Student: The target is the cell division protein ZapA from Vibrio, and the site spans its N-terminal strands and a neighbouring helix.

Target sequence: MSSQAVEVEILGKLTRVNCPAGQEEALLQAAKRLNDRLKDMTDKTKVTNEVHLLTIAALNCCYDLEARDSSTQQQQELHEQLNERMEKLSASLDDALSKVQPGKPSALS

Starting antibody Fv: VH: EVQLVESGGGLVQPGGSLRLSCAASGFDFDISTMHWVRQAPGKGLEWVGLILTYSGTAIYDPKFQDRATISADNSKNTAYLQMNSLRAEDTAVYYCARSKGSALHYWGQGTLVTVSS VL: DIQMTQSPSSLSASVGDRVTITCRASRDINKFLNWYQQKPGKAPKVLIYYTDNLAEGVPSRFSGSGSGTDYTLTISSLQPEDFATYYCLQSDDETETFGQGTKVEIK

This is the structural model for those sequences.
């Protein structure tokens, strides 16, 4: 299966990703979902640090994957618990960022 | 089916302005990279710039940076090229194109802009 | 910023000939080089992308090769419908640059 570098927009910048042939539209849809999450987070939290935003978005995606592996009843309860935890985590990260510049800002460039 | 249709060409006086439209259909316009390319009569292709439609971020060939503006209206699935301070050298067919992967796989048929007094 | 030098600017050839067109970039473009065909009065059409991938519907007589700064489009056996102008385009940088074009004419 051949692959090629494709360009997708993430946070207003073109990002190159190796993509197997025939999967370009799926990659674009994944990028759209990521951008939607990042925009929603920016609107709700006022966080503008790109590394922080991507970290939270990645954690949210991983939490959503964990929720899908549960049974129907456990899935509903876990999903609610994960959403509550993620809201608290996001608030804690925002609070830490609002006080002083983060300790290792080299990841910001 | 992907379709791109340019419009807004015509005759313009030197020093004037023009706004071109690229109406798009058949794909998710709001997460696309849309390009503008022009071709003067009897000459080669010239890349003008692009827009990332999700954020509205535009990137330009430096030659056009000071007088071109590329924009998009995602509710209308339309990209735009505004050009100011037009000169005779700006006479060209203007194409819009959509990239897929790393290449311009889809092109409109172009719209002619003629700059003359 | 990247300059693309395409050669030759024109060539004359007969049906059945092998045709080779080259592009040289002013710096390494990491195989981000595409080839387009344009017939008079028509929009360009992609032939090859990322150096050597044939676009959908493009005949196998077209091929691409190259790396670094030097890239080649080859037509193994020229057909009547191949008389056109050919352009390379670099897409390594955030700005993109066309070569000057190569007009392929009937001998």

How do they meet?

Tutor: Heavy CDR-H2 lies against target Glu9, Lys13 and Leu14 and reaches Asn35 and Asp36 on the helix. CDR-H1 meets target Gln29 and Lys32, while the light chain covers Gln4, Ala5 and Arg16. Numbering is sequential along each chain. Every structure and binding effect here is computed, not measured.

Student: With that design as our template, how does heavy Asp28Tyr/Ser55Tyr affect binding?

Tutor: It is predicted to impair it. In the template, heavy Asp28 hydrogen-bonds to target Gln29, and heavy Ser55 to Glu9. The mutant has no reliable pose. Bulky rings may fit these polar spots poorly, but neither substitution is isolated.

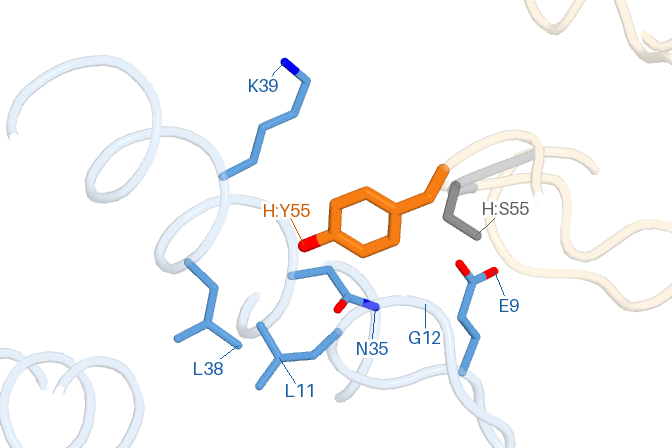
Heavy Ser55Tyr near target Glu9, Asn35 and Lys39, with the old side chain gray, the new one orange and target residues blue. Each close-up shows one of several predicted models, with close polar atoms joined by dashes; the text follows the consensus of the predictions, so the two can differ.

Student: Is heavy Ser99Thr/Ser102Thr positive, negative or null for affinity?

Tutor: Positive, the prediction says, and it becomes the template. In CDR-H3, Ser99 has no steady contact and Ser102 only grazes target Ala5. Thr99 brushes Glu7, and Thr102 rests against Ala5 and Glu7. Heavy Gly101 gains a backbone-to-backbone hydrogen bond with Glu7, and light Tyr49 bonds to Gln4, although heavy Arg98 loses its salt bridge to Glu25. The added methyl groups may settle the loop against the strand.

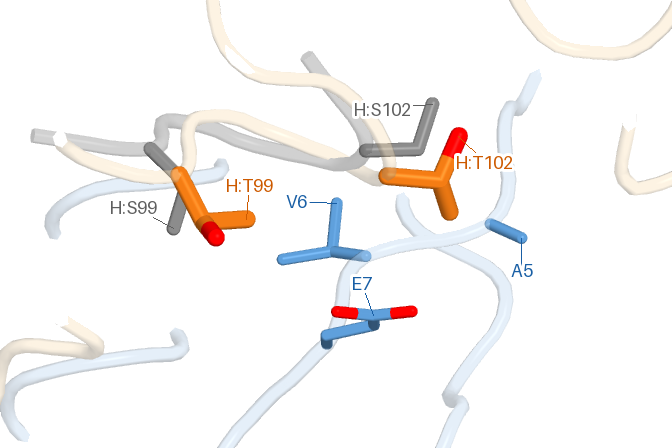
Heavy Ser99Thr/Ser102Thr beside target Ala5, Val6 and Glu7.

Student: Does heavy Gly101Tyr make a weaker or stronger partner?

Tutor: Neither, in the model, so Gly101 stays. Tyrosine keeps the backbone bond to target Glu7 and lays its ring against Gln4, Val6 and Glu24. There seems to be room, but the extra contact brings no clear gain.

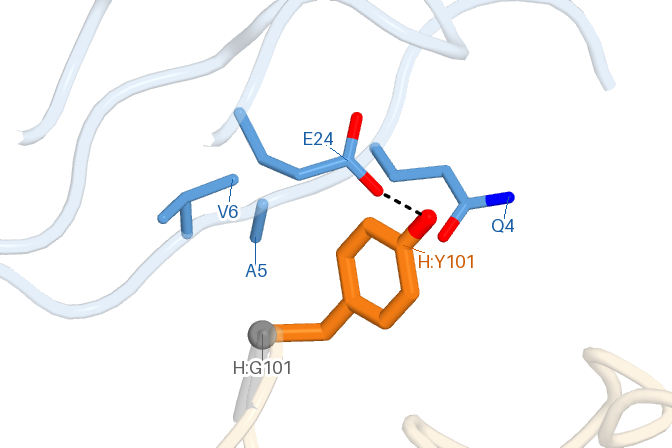
Heavy Gly101Tyr with target Gln4, Val6 and Glu24.

Student: How does light Tyr49Asn/Ser91Gly stack up against the template?

Tutor: Ahead on predicted binding, so both substitutions carry forward. Framework Tyr49 packs and hydrogen-bonds with target Gln4, whereas Asn49 hardly reaches it and light Asn53 moves into contact. In CDR-L3, Gly91 keeps serine's backbone bond to Arg16. These contacts do not explain the gain.

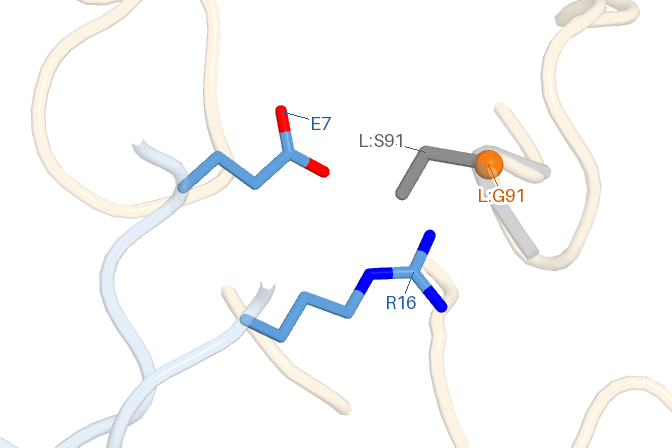
Light Ser91Gly near target Glu7 and Arg16.

Student: Is light Asn49Phe tighter or looser?

Tutor: Neither; predicted affinity roughly matches the template, which keeps Asn49. Phenylalanine restores packing against target Gln4, but light Asn53 loses its own, so one contact may simply replace another.

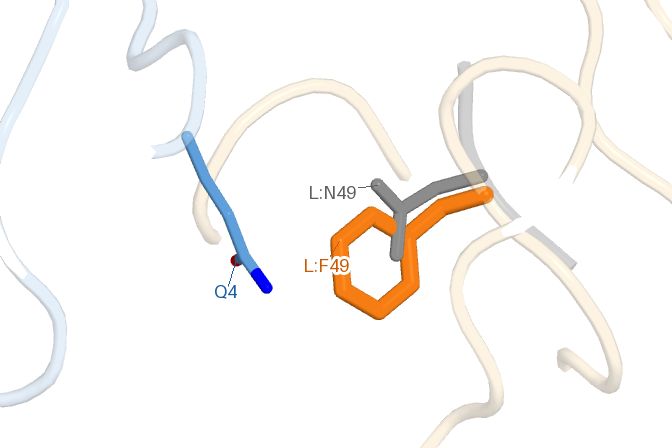
Light Asn49Phe beside target Gln4.

Student: How would you characterise heavy Gly101Pro?

Tutor: Greatly impaired binding is predicted. Glycine's backbone bonds to target Glu7 and Glu24, and with proline no dependable pose emerges. Proline lacks an amide hydrogen and restricts the backbone. Since tyrosine is tolerated, that is a likelier problem than size.

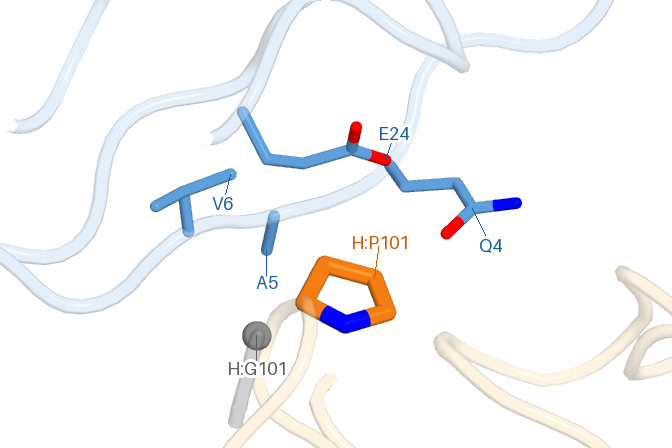
Heavy Gly101Pro near target Gln4, Val6 and Glu24.

Student: How do you rate heavy Thr33Leu?

Tutor: Positive for predicted affinity, and it is the new template. In CDR-H1, threonine only skims target Leu14, while leucine packs against both Leu14 and Glu7. Heavy Thr53 gains a backbone bond to Glu9, and heavy Tyr54 packs there too. The longer nonpolar side chain probably fills space over the strands, outweighing the loss of light Asn53's contact with Gln4 and light Asp92's salt bridge to Arg16.

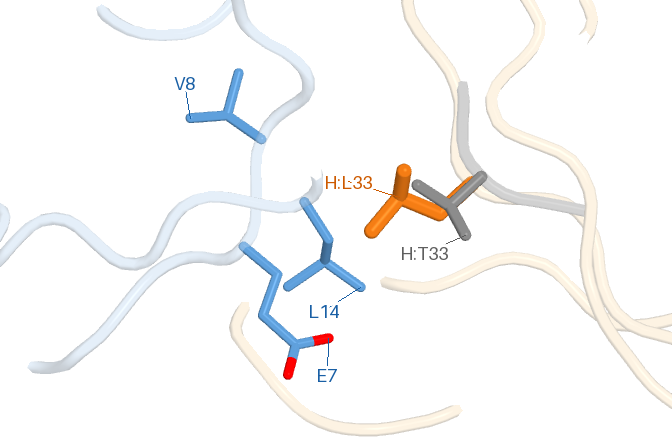
Heavy Thr33Leu with target Glu7, Val8 and Leu14.

Student: Is heavy Tyr54Glu a weaker or stronger partner?

Tutor: Much weaker, the model suggests. Tyr54 links strand and helix, packing against target Glu9 and Asn35 and hydrogen-bonding to Asp36 and the helix backbone. Glutamate still bonds to Glu9 and Asn35, but puts negative charge near Glu9 and Asp36, which probably repel it. Heavy Asp28 and Asp30 also lose their salt bridges to Lys32.

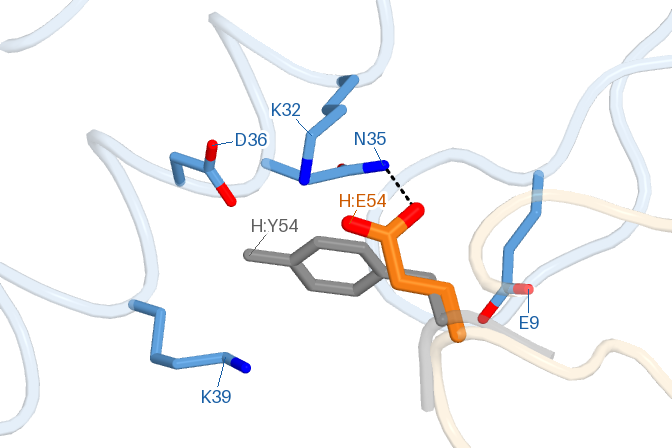
Heavy Tyr54Glu among target Glu9, Asn35 and Asp36.

Student: Where does heavy Thr53Asp with light Phe32Lys stand?

Tutor: Far behind in predicted binding, with no trustworthy pose. In the template, Thr53's backbone bonds to target Glu9 and Phe32 lies against Arg16. Each substitution would bring like charges together, so either could be responsible.

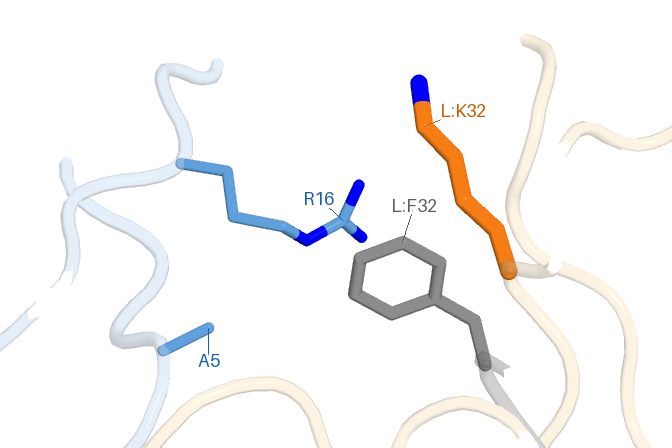
Light Phe32Lys near target Ala5 and Arg16.

Student: Is heavy Tyr54Phe/Lys100Ile tighter or looser?

Tutor: It is expected to be far looser, and the model cannot place it reliably. Phenylalanine lacks the hydroxyl that lets Tyr54 bond to the target helix, while Lys100 only grazes Glu24 in the template. That makes the hydroxyl a plausible cause, though isoleucine may contribute.

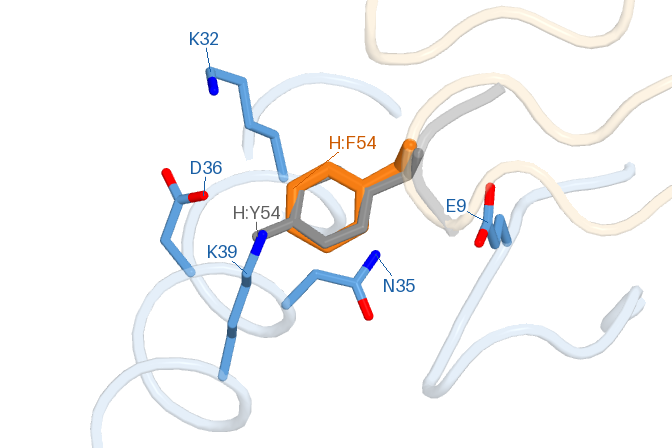
Heavy Tyr54Phe near target Glu9, Asn35 and Asp36.

Student: What is the outcome for heavy Tyr54Asn/Thr102Met?

Tutor: Impaired predicted binding. Asn54 keeps contact with target Glu9 and Asn35 but loses the bonds to Asp36, probably because it is too short. Met102 keeps threonine's packing on Ala5 but trades Glu7 for Arg16. Either change could matter.

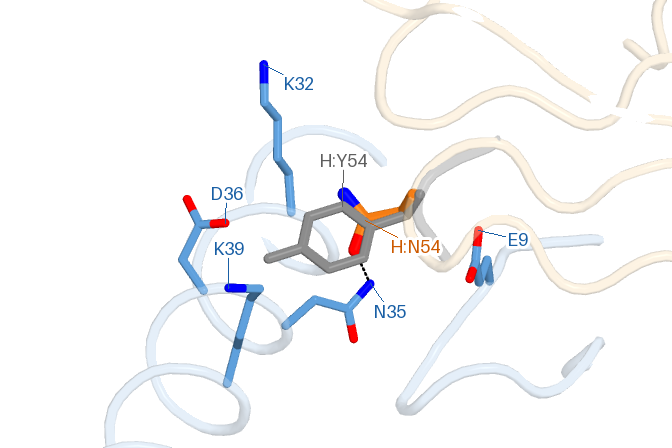
Heavy Tyr54Asn with target Glu9, Asn35 and Asp36.

Student: How does heavy Leu33Tyr with light Phe32Met rate?

Tutor: Strongly negative, by prediction. Tyr33 keeps leucine's contacts, adds target Val8 and bonds to the backbone of Glu7 and Glu9. Met32, like phenylalanine, lies against Arg16. Yet heavy Asp28 and Asp30 lose their salt bridges to Lys32, and heavy Leu52 leaves Lys13. The larger ring may displace neighbouring loops, although methionine's share is unknown.

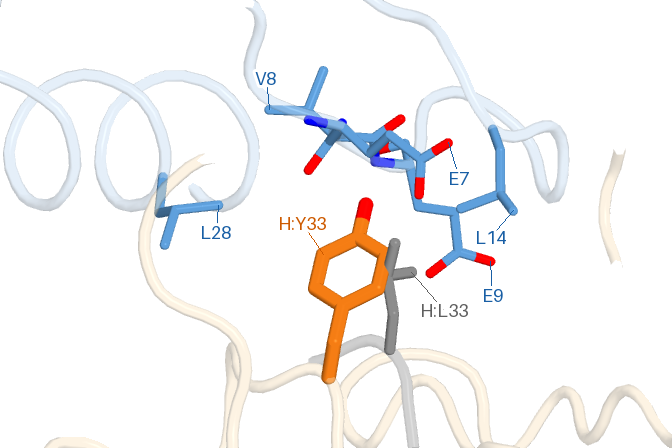
Heavy Leu33Tyr with target Glu7, Val8, Glu9 and Leu14.

Student: Would heavy Leu52Trp/Thr57Tyr be weaker or stronger?

Tutor: Much weaker, it appears from the prediction, and its pose is uncertain. In the template, Leu52 nestles against target Glu9, Lys13 and Leu14, and Thr57 brushes Gly12. Two large rings may crowd this turn between the strands.

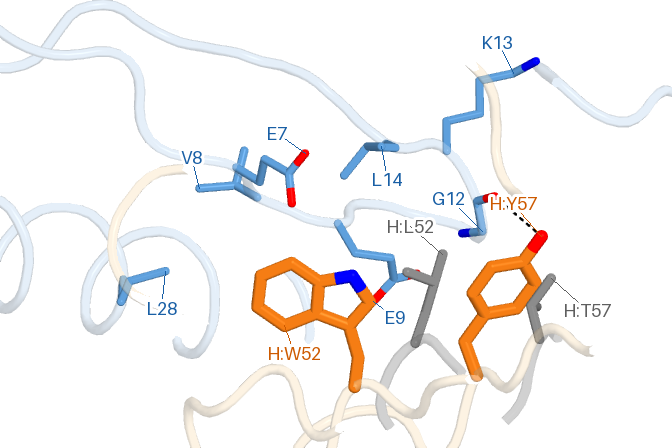
Heavy Leu52Trp/Thr57Tyr near target Glu9, Gly12, Lys13 and Leu14.

Student: How does heavy Arg98Lys with light Phe32Trp compare?

Tutor: Roughly level in predicted binding, so the template stands. Arg98 only grazes target Leu28, and lysine makes no lasting contact. Trp32 keeps the packing against Arg16 and adds Ala5. Both substitutions preserve their chemical class, which may explain the tolerance.

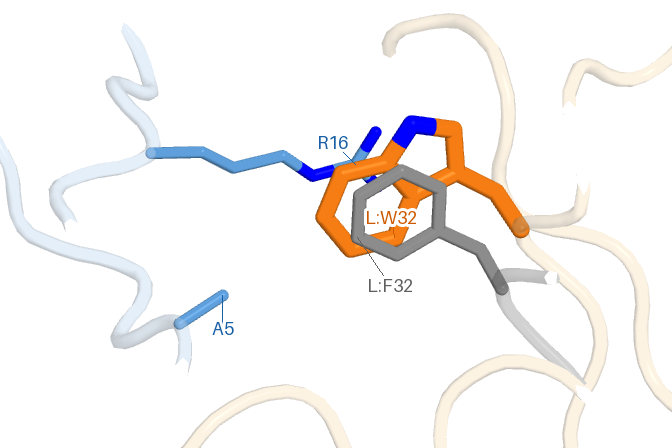
Light Phe32Trp beside target Ala5 and Arg16.

Student: Is heavy Asp30Ser/Gly101Tyr tighter or looser?

Tutor: Neither in the model, and it is not kept. Ser30 replaces a salt bridge to target Lys32 with a hydrogen bond. Tyr101 again keeps the Glu7 backbone bond and packs against Gln4, Val6 and Glu24, here also bonding to Glu24. A neutral polar partner for Lys32 may suffice, unless tyrosine masks a loss.

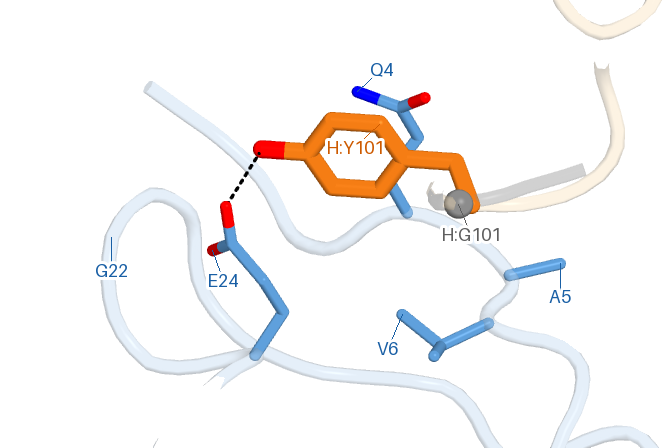
Heavy Gly101Tyr near target Gln4, Val6 and Glu24.

Student: What does heavy Ile31Lys/Leu52Asp do to binding?

Tutor: It is predicted to impair it severely, leaving no credible pose. Ile31 packs against target Lys32, and Leu52 against Glu9, Lys13 and Leu14. Both substitutions would swap nonpolar packing for a charge near one of the same sign, a plausible penalty at either position.

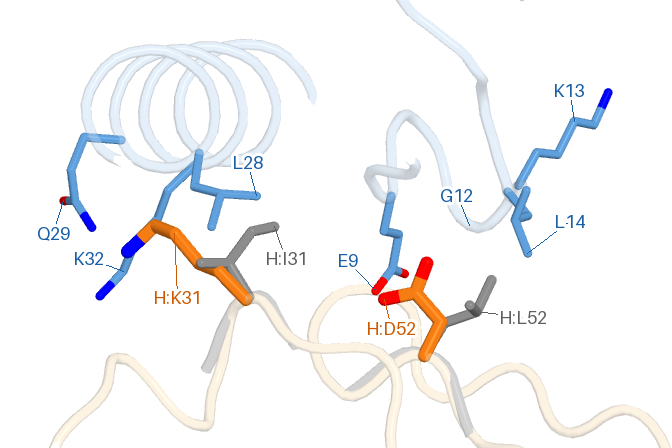
Heavy Ile31Lys/Leu52Asp laid onto the earlier design's pose, near target Glu9, Leu14 and Lys32.

Student: Is light Asp92Tyr positive, negative or null?

Tutor: Null, most likely, going by the model, so Asp92 stays. Both residues bond to target Arg16 through their backbone, which may be why the side chain matters little.

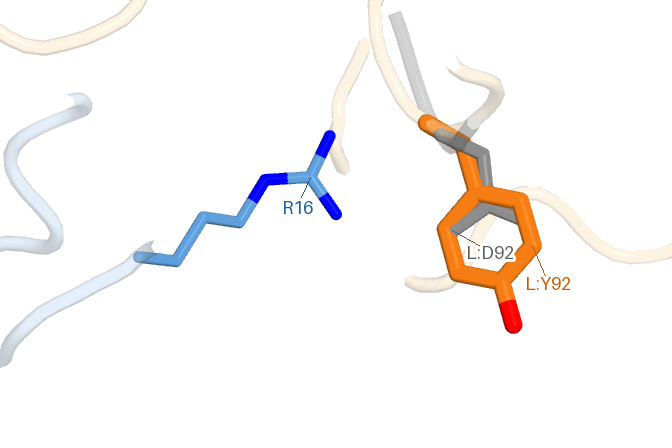
Light Asp92Tyr beside target Arg16.

Student: Which design comes out best overall?

Tutor: The one carrying heavy Thr33Leu/Ser99Thr/Ser102Thr and light Tyr49Asn/Ser91Gly. It is predicted to bind far better than the start, with moderate confidence in its interface.

Its sequence is: VH: EVQLVESGGGLVQPGGSLRLSCAASGFDFDISLMHWVRQAPGKGLEWVGLILTYSGTAIYDPKFQDRATISADNSKNTAYLQMNSLRAEDTAVYYCARTKGTALHYWGQGTLVTVSS VL: DIQMTQSPSSLSASVGDRVTITCRASRDINKFLNWYQQKPGKAPKVLINYTDNLAEGVPSRFSGSGSGTDYTLTISSLQPEDFATYYCLQGDDETETFGQGTKVEIK

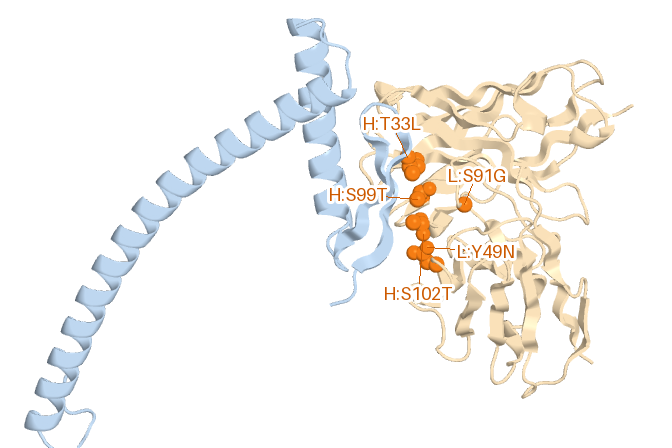
The final complex, with the target pale blue, the binder pale orange and side chains that differ from the start as orange spheres.

Student: So what does this target want from a binder?

Tutor: The predictions favor close packing and backbone hydrogen bonds along the target's strands. That means leucine-sized nonpolar side chains at heavy 33 and 52 over target Leu14, threonines at heavy 99 and 102, and a backbone at heavy 101 that can pair with Glu7. Heavy 53 to 55 hold Glu9, and tyrosine at heavy 54 seems to offer the reach and hydroxyl needed for Asn35 and Asp36.

Target Lys32 is met by acidic or polar groups at heavy 28 and 30, with isoleucine at heavy 31. Arg16 suits an aromatic at light 32 and backbone bonds from light 91 and 92, where glycine at 91 is carried forward. Light 49 and 92 accept quite different side chains.

The predictions disfavor proline at heavy 101 and negative charge at heavy 54. Less certainly, because the substitutions come in pairs, they disfavor large rings at heavy 33, 52 or 55 and like charges facing Glu9, Arg16 or Lys32.